Client: The target is a putative transcriptional regulator from Bacillales.

Target sequence: MTFSNSKERDISVTQWALIRYLKDNGPATFSDVADYWQVEKPAITPIAQKLAAREMISILSGADKRQKIMCLSEKGEALHKTIMEATDPFLEELMEGISQEERDVAATVLEKLIMNLKRRG

Starting minibinder: SREELKALAFQIKTRPMETAEQFLLGTIAAVILALLAGEDGDKTKYRIYVEEAEWALRKYREKVAQ

Backbone model:
């Protein structure tokens, strides 16, 4: 690992999730994302600030000064494209020997687990 | 170990997800991260990871149906 090689791809899971959300939905307020993730607005701030510090998003004030709008920057769009275009056999290697039938059963189990996790929390 | 499991889940979740296989692994990774966040009492990450798991599973179902 070197500073120059990994800098653009060195993001956390929650940062990547926010970038992906903005790519999928366009500009969004902190409230939009908080409602989607079922968290309070202050929970979005540290994630957004880290991405803004890296110039991956812009944070703008809306017409209501308490409203903050997150927009994916050109640099953030480029990072998203770079990540999505990356090829890596690691995930295919993990799935070797697992049949489609086994994968579909796992998906059904995971669906039930996710429903239970949502009820708890 | 717990830390090894968390590291593996991080690796999976920070990679591209476009194929059914990738979405299924992404679902598994998100569930693992949600469970670990729950053990840590981190309600914010727990909720984020649960929603990420649901998103990835929905995408898996879409890809398999194609």
């Amino acid at each position: 690992m070197t500073f120059s090689n990994s800098k653009e791809r060195d993001i956390s899971v929650t940062q990547w999730a926010l970038i992906r959300y903005l790519k999928d939905n366009g500009p969004a307020t902190f409230s939009d994302v908080a409602d989607y993730w079922q968290v309070e607005k202050p929970a979005i701030t540290p994630i957004a600030q880290k991405l803004a510090a890296r110039e991956m998003i812009s944070i703008l004030s809306g017409a209501d000064k308490r409203q903050k709008i997150m927009c994916l920057s050109e640099k953030g769009e480029a990072l998203h494209k770079t990540i999505m275009e990356a090829t890596d056999p690691f995930l295919e290697e993990l799935m070797e020997g697992i049949s489609q039938e086994e994968r579909d059963v796992a998906a059904t189990v995971l669906e039930k687990l996710i429903m239970n996790l949502k009820r708890r929390g | 170990s717990r830390e090894e499991l968390k590291a593996l889940a991080f690796q999976i979740k920070t990679r591209p997800m476009e194929t059914a296989e990738q979405f299924l692994l992404g679902t598994i990774a998100a569930v693992i991260l949600a469970l670990l966040a729950g053990e840590d009492g981190d309600k914010t990450k727990y909720r984020i990871y649960v929603e990420e798991a649901e998103w990835a599973l929905r995408k898996y179902r879409e890809k398999v149906a194609q």

Consultant: All structures and binding outcomes discussed here are computed, not measured.

Client: The first round is E18L. Glu18 sits in a binder loop, against the target's Met84. What happens?

Consultant: Predicted affinity falls, so the starting sequence remains the working design. Leucine only grazes the target from Met84 to Thr87. It probably buries too little surface to justify a hydrophobic side chain here.

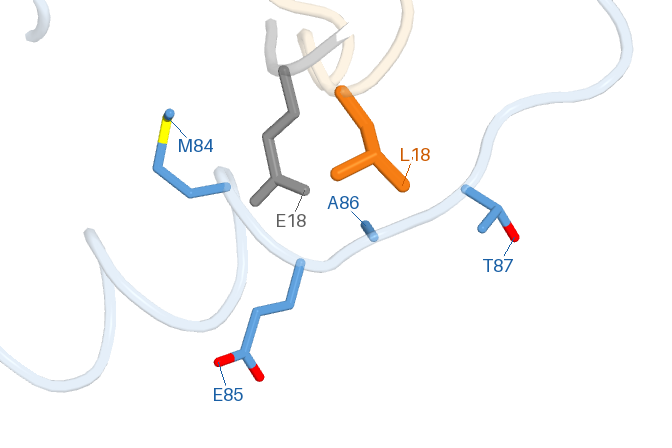
E18L, with the old side chain gray, the new one orange, and target Met84, Glu85, Ala86 and Thr87 blue. In every panel, a dashed line is a polar contact in that particular model; some don't hold up in repeat predictions, and the text doesn't count them.

Client: What about K13A? Lys13, in the binder's first helix, touches target Val13 and lies near target Arg20.

Consultant: Predicted affinity rises, and K13A is carried forward. Alanine keeps the Val13 contact without putting a positive charge beside Arg20, which likely relieves repulsion. Binder Glu52 also gains a hydrogen bond to target Trp37.

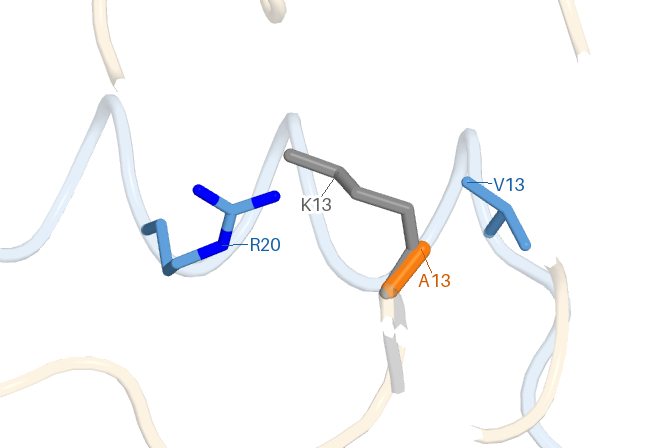
K13A beside target Val13 and Arg20.

Client: Thr44, in the binder's third helix, rests against target Ala43. How does T44F fare?

Consultant: There is a large fall in predicted affinity, so threonine stays. The ring reaches target Thr14, Trp37, Val39, Ala43 and Ile47, but the binder's loop loses target Met84, and its Ala13 loses target Val13. The added bulk may shift the whole binder.

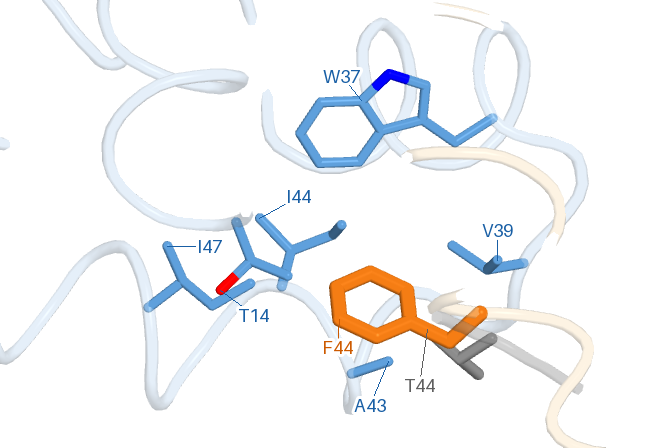
T44F among target Thr14, Trp37, Val39, Ala43 and Ile47.

Client: And V50E? Val50, on that same helix, lies against target Leu117 and Lys118.

Consultant: The mutation lowers predicted affinity and is dropped. Glutamate hydrogen-bonds to the Lys118 backbone but leaves Leu117, and binder Glu51 loses its salt bridge to Lys118. A charged group seems a poor substitute for valine's nonpolar contact.

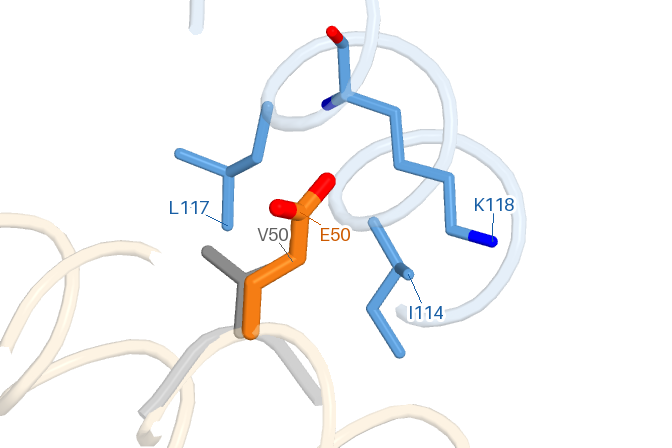
V50E with target Ile114, Leu117 and Lys118.

Client: F10S replaces a first-helix phenylalanine that contacts target Val13. What follows?

Consultant: A rise in predicted affinity brings F10S into the working design alongside K13A. Serine hardly reaches Val13, and nothing else changes at the interface, so the contacts don't explain the gain.

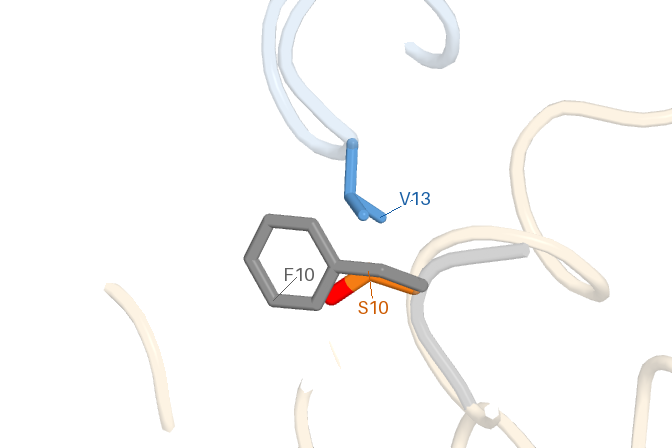
F10S near target Val13.

Client: In the binder's second helix, Glu21 touches target Met95 and forms a salt bridge with target Arg103. What does E21Y do?

Consultant: Predicted affinity falls, and Glu21 stays. Tyrosine lies against target Leu91, Glu92 and Met95, while the binder's loop slips off target Ile83 and Met84. That shift, or losing a salt bridge with no replacement, could account for the fall.

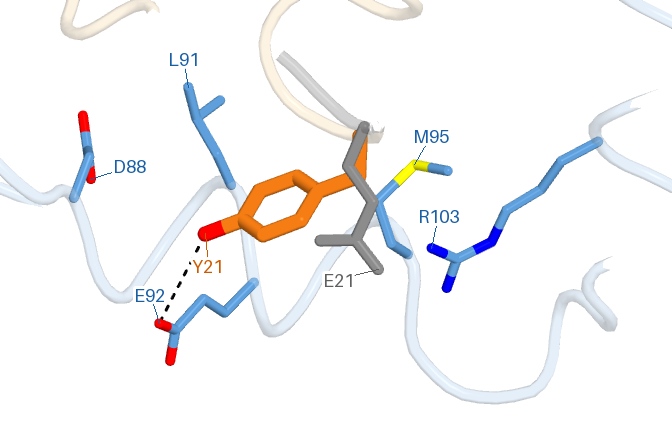
E21Y with target Leu91, Glu92, Met95 and Arg103.

Client: How about Q11K? Gln11, in the binder's first helix, touches target Phe3.

Consultant: Predicted affinity is about the same, so the mutation isn't adopted. Lysine meets target Leu91 and forms a salt bridge with target Asp88, but binder Arg15 loses its own bridge to Asp88. The exchange plausibly cancels out.

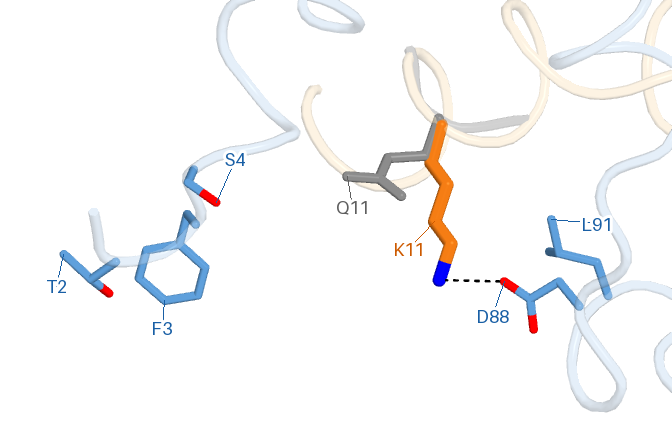
Q11K with target Phe3, Asp88 and Leu91.

Client: T44L returns to the binder threonine beside target Ala43. How does leucine do?

Consultant: It lowers predicted affinity and is set aside. Leucine touches target Val39 as well as Ala43, while binder Pro16 loses target Ile83 and binder Leu25 loses target Leu91. Together with T44F, this suggests that bulk here disturbs distant contacts.

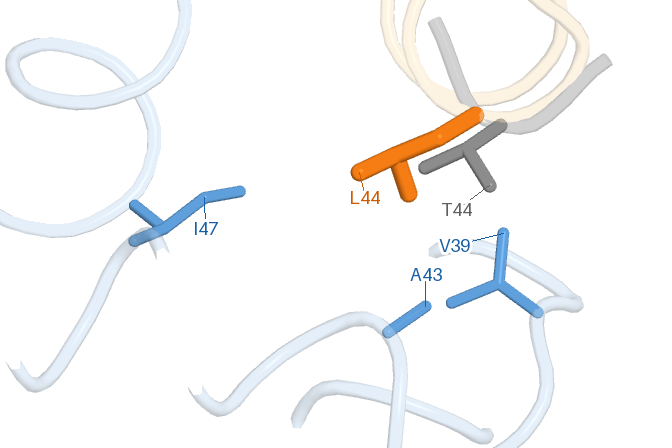
T44L near target Val39, Ala43 and Ile47.

Client: Leu57, in the binder's third helix, meets target Ala107, Glu111 and Ile114. What comes of L57Y?

Consultant: Predicted affinity holds roughly steady, and leucine remains. Tyrosine meets the same residues, so this surface apparently has room for a ring without rewarding it.

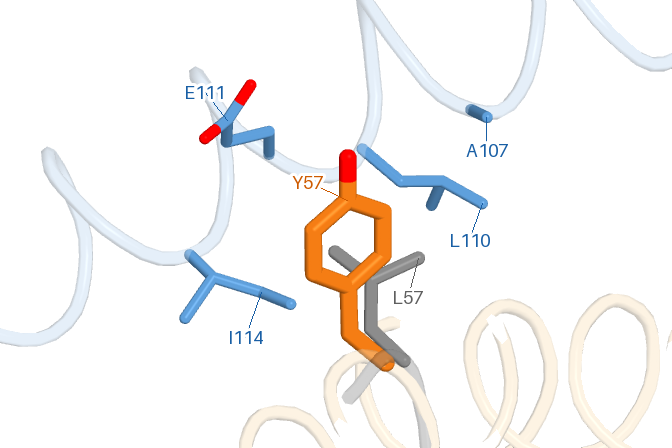
L57Y against target Ala107, Leu110, Glu111 and Ile114.

Client: And P16L? The binder's loop proline sits against target Ile83 and Met84.

Consultant: Predicted affinity falls, so proline is retained. Leucine contacts target Thr87 and Leu91 instead, and binder Glu18 also loses Met84. Proline restricts the backbone and may hold the loop in a shape that suits this patch.

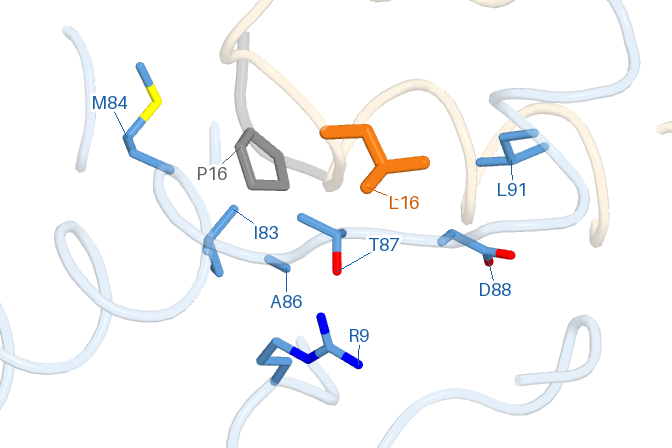
P16L with target Ile83, Met84, Thr87 and Leu91.

Client: Arg47, in the binder's third helix, touches target Val39 and hydrogen-bonds to the backbone of target Gly121. What about R47N?

Consultant: There is little change in predicted affinity, and arginine stays. Asparagine gives up those contacts and hydrogen-bonds to the backbone of target Gln38. Either that compensates, or arginine's contacts contribute little.

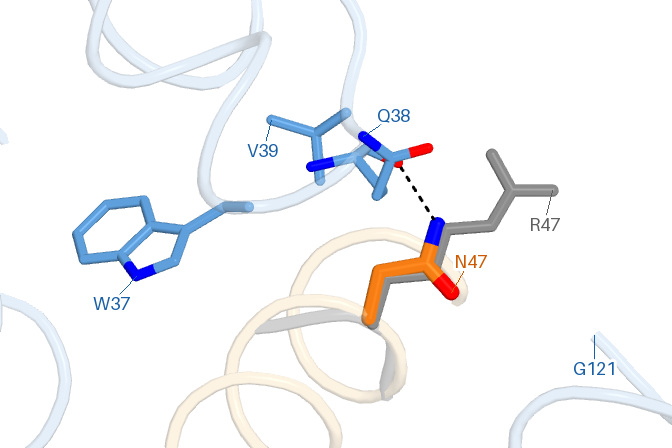
R47N with target Gln38, Val39 and Gly121.

Client: E21K reverses the charge on binder Glu21, which touches target Met95 and pairs with target Arg103. What is the result?

Consultant: Predicted affinity hardly moves, and the working design keeps glutamate. Lysine still touches both residues and forms a salt bridge with target Glu92, perhaps offsetting repulsion from Arg103. Unlike tyrosine, either charged residue finds an oppositely charged partner here.

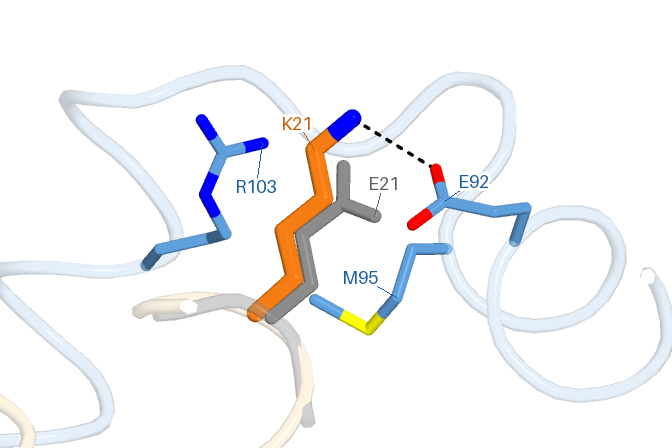
E21K with target Glu92, Met95 and Arg103.

Client: Ala30, in the binder's second helix, has no consistent contact with the target. How does A30Y fare?

Consultant: Predicted affinity rises, and A30Y joins K13A and F10S. Tyrosine reaches target Val13 and hydrogen-bonds to target Arg20, so a ring with a polar tip seems well suited to this mixed surface. Elsewhere, binder Arg15 gains a hydrogen bond to the backbone of target Thr87, and binder Leu24 meets target Met95.

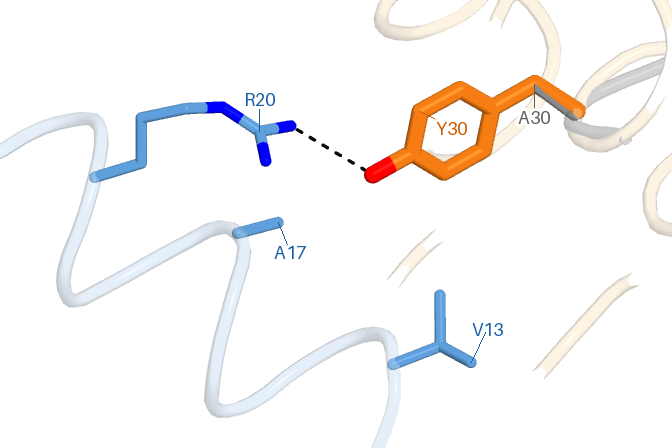
A30Y with target Val13, Ala17 and Arg20.

Client: With binder Tyr30 in place, what does L57Y do? The leucine still contacts target Ala107, Glu111 and Ile114.

Consultant: Predicted affinity is again essentially level, so Leu57 stays. Tyrosine keeps the same partners, and the contacts gained and lost elsewhere appear to balance.

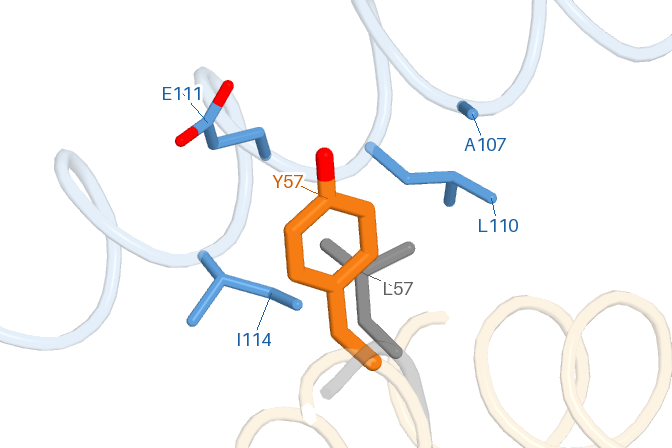
L57Y beside target Ala107, Leu110, Glu111 and Ile114.

Client: R47M replaces the binder arginine that reaches target Val39 and the Gly121 backbone. What happens in this round?

Consultant: The mutation leaves predicted affinity about where it is and isn't kept. Methionine preserves the Val39 contact without the hydrogen bond, suggesting that the bond is dispensable.

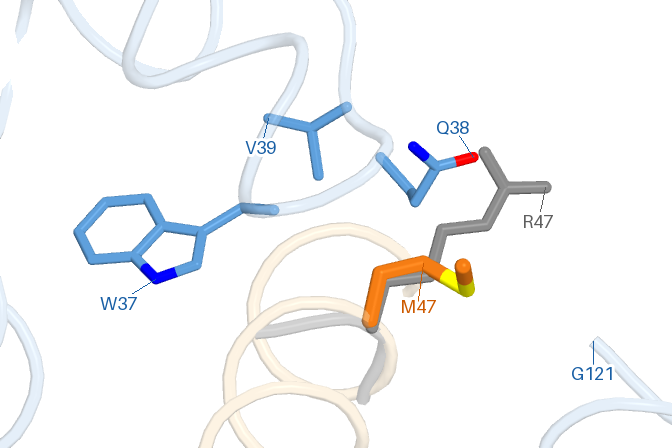
R47M with target Gln38, Val39 and Gly121.

Client: And R47A, starting from the same arginine and the same contacts?

Consultant: Predicted affinity is much the same, and Arg47 remains. Alanine only brushes target Trp37, Gln38 and Val39. Since asparagine, methionine and alanine are all tolerated, this side chain probably contributes little.

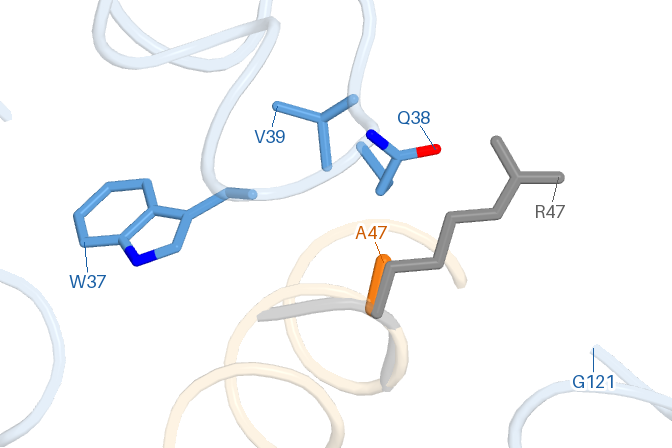
R47A with target Trp37, Gln38, Val39 and Gly121.

Client: Leu25, in the binder's second helix, now lies against target Leu94. What about L25I?

Consultant: No real change in predicted affinity follows, so leucine stays. Isoleucine touches target Leu91, Leu94 and Met95, but binder Leu24 loses Met95 and binder Arg15 loses its bond to target Thr87. The mutation seems mainly to redistribute contacts.

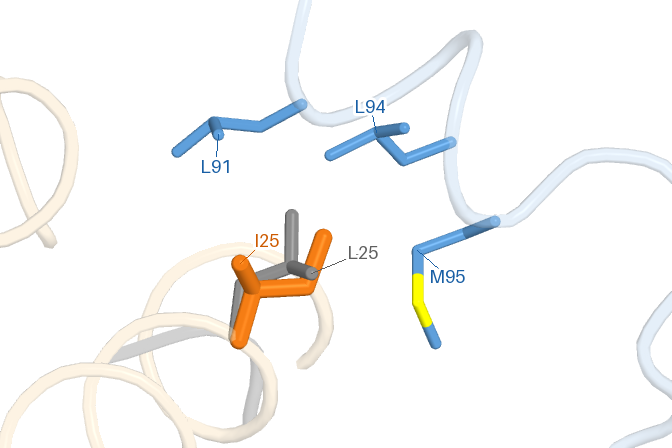
L25I against target Leu91, Leu94 and Met95.

Client: How does V50W do, where the binder's valine contacts target Leu117 and Lys118?

Consultant: Predicted affinity falls, and valine is kept. Tryptophan touches target Ile114 and Leu117 but loses Lys118. Neither it nor glutamate holds both of valine's partners, which suggests that a compact nonpolar side chain fits best.

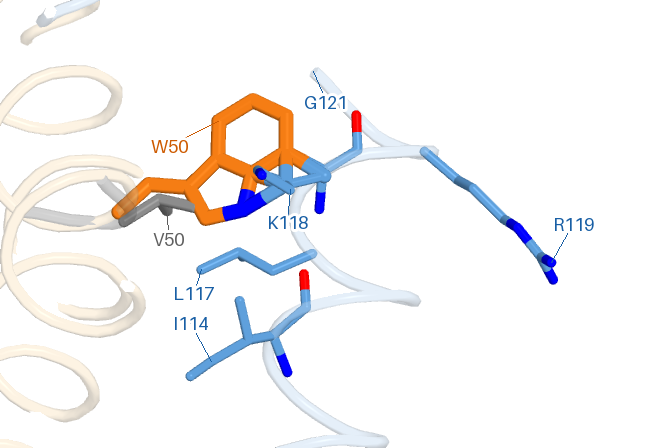
V50W with target Ile114, Leu117 and Lys118.

Client: Ala53, in the binder's third helix, faces target Ile114. What does A53I give?

Consultant: It gives lower predicted affinity, so alanine remains. Isoleucine still touches Ile114, as binder Val50 and Glu54 now do, but binder Ile28 loses target Leu110 and binder Leu24 loses target Met95. The branched side chain may alter how the helices settle against the target.

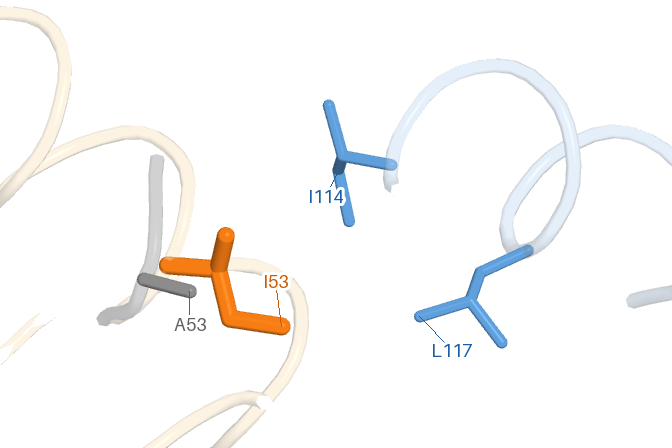
A53I beside target Ile114 and Leu117.

Client: Which design is best overall?

Consultant: The one carrying F10S+K13A+A30Y. Its predicted affinity is far above that of the start, and its interface is modelled with confidence.

Final sequence: SREELKALASQIATRPMETAEQFLLGTIAYVILALLAGEDGDKTKYRIYVEEAEWALRKYREKVAQ

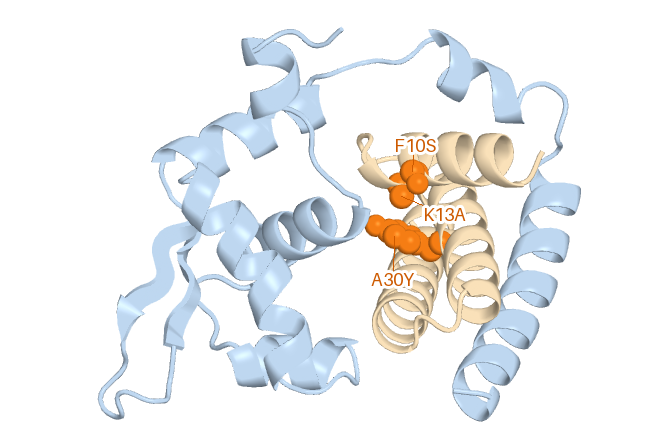
The final complex, with the target pale blue, the binder pale orange, and the F10S+K13A+A30Y side chains as orange spheres.

Client: So what does this target want from a binder?

Consultant: The predictions favor nonpolar side chains at binder positions 24, 25, 28, 31, 50, 53 and 57, along the target surface formed by Leu94, Met95, Ala107, Leu110, Ile114 and Leu117. Salt bridges surround them: binder Glu51 and Glu54 with target Lys118, binder Glu52 with target Arg20, and binder Arg61 with target Glu111. Many of these positions are never mutated, so their roles are inferred from the model.

Near target Val13 and Arg20, the predictions favor a small, uncharged residue at binder position 13, serine over phenylalanine at 10, and a tyrosine at 30 that reaches both. Elsewhere on the binder, they favor Pro16 and Glu18 in the loop, a residue of either charge at 21, and the compact Thr44, Val50 and Ala53. Positions 25, 47 and 57 tolerate the substitutions tried.

They argue against a positive charge beside target Arg20 and, on the binder, against leucine at 16 or 18, tyrosine at 21, glutamate at 50, and added bulk at 44, 50 or 53. A larger side chain can touch more of the target and still lower predicted affinity.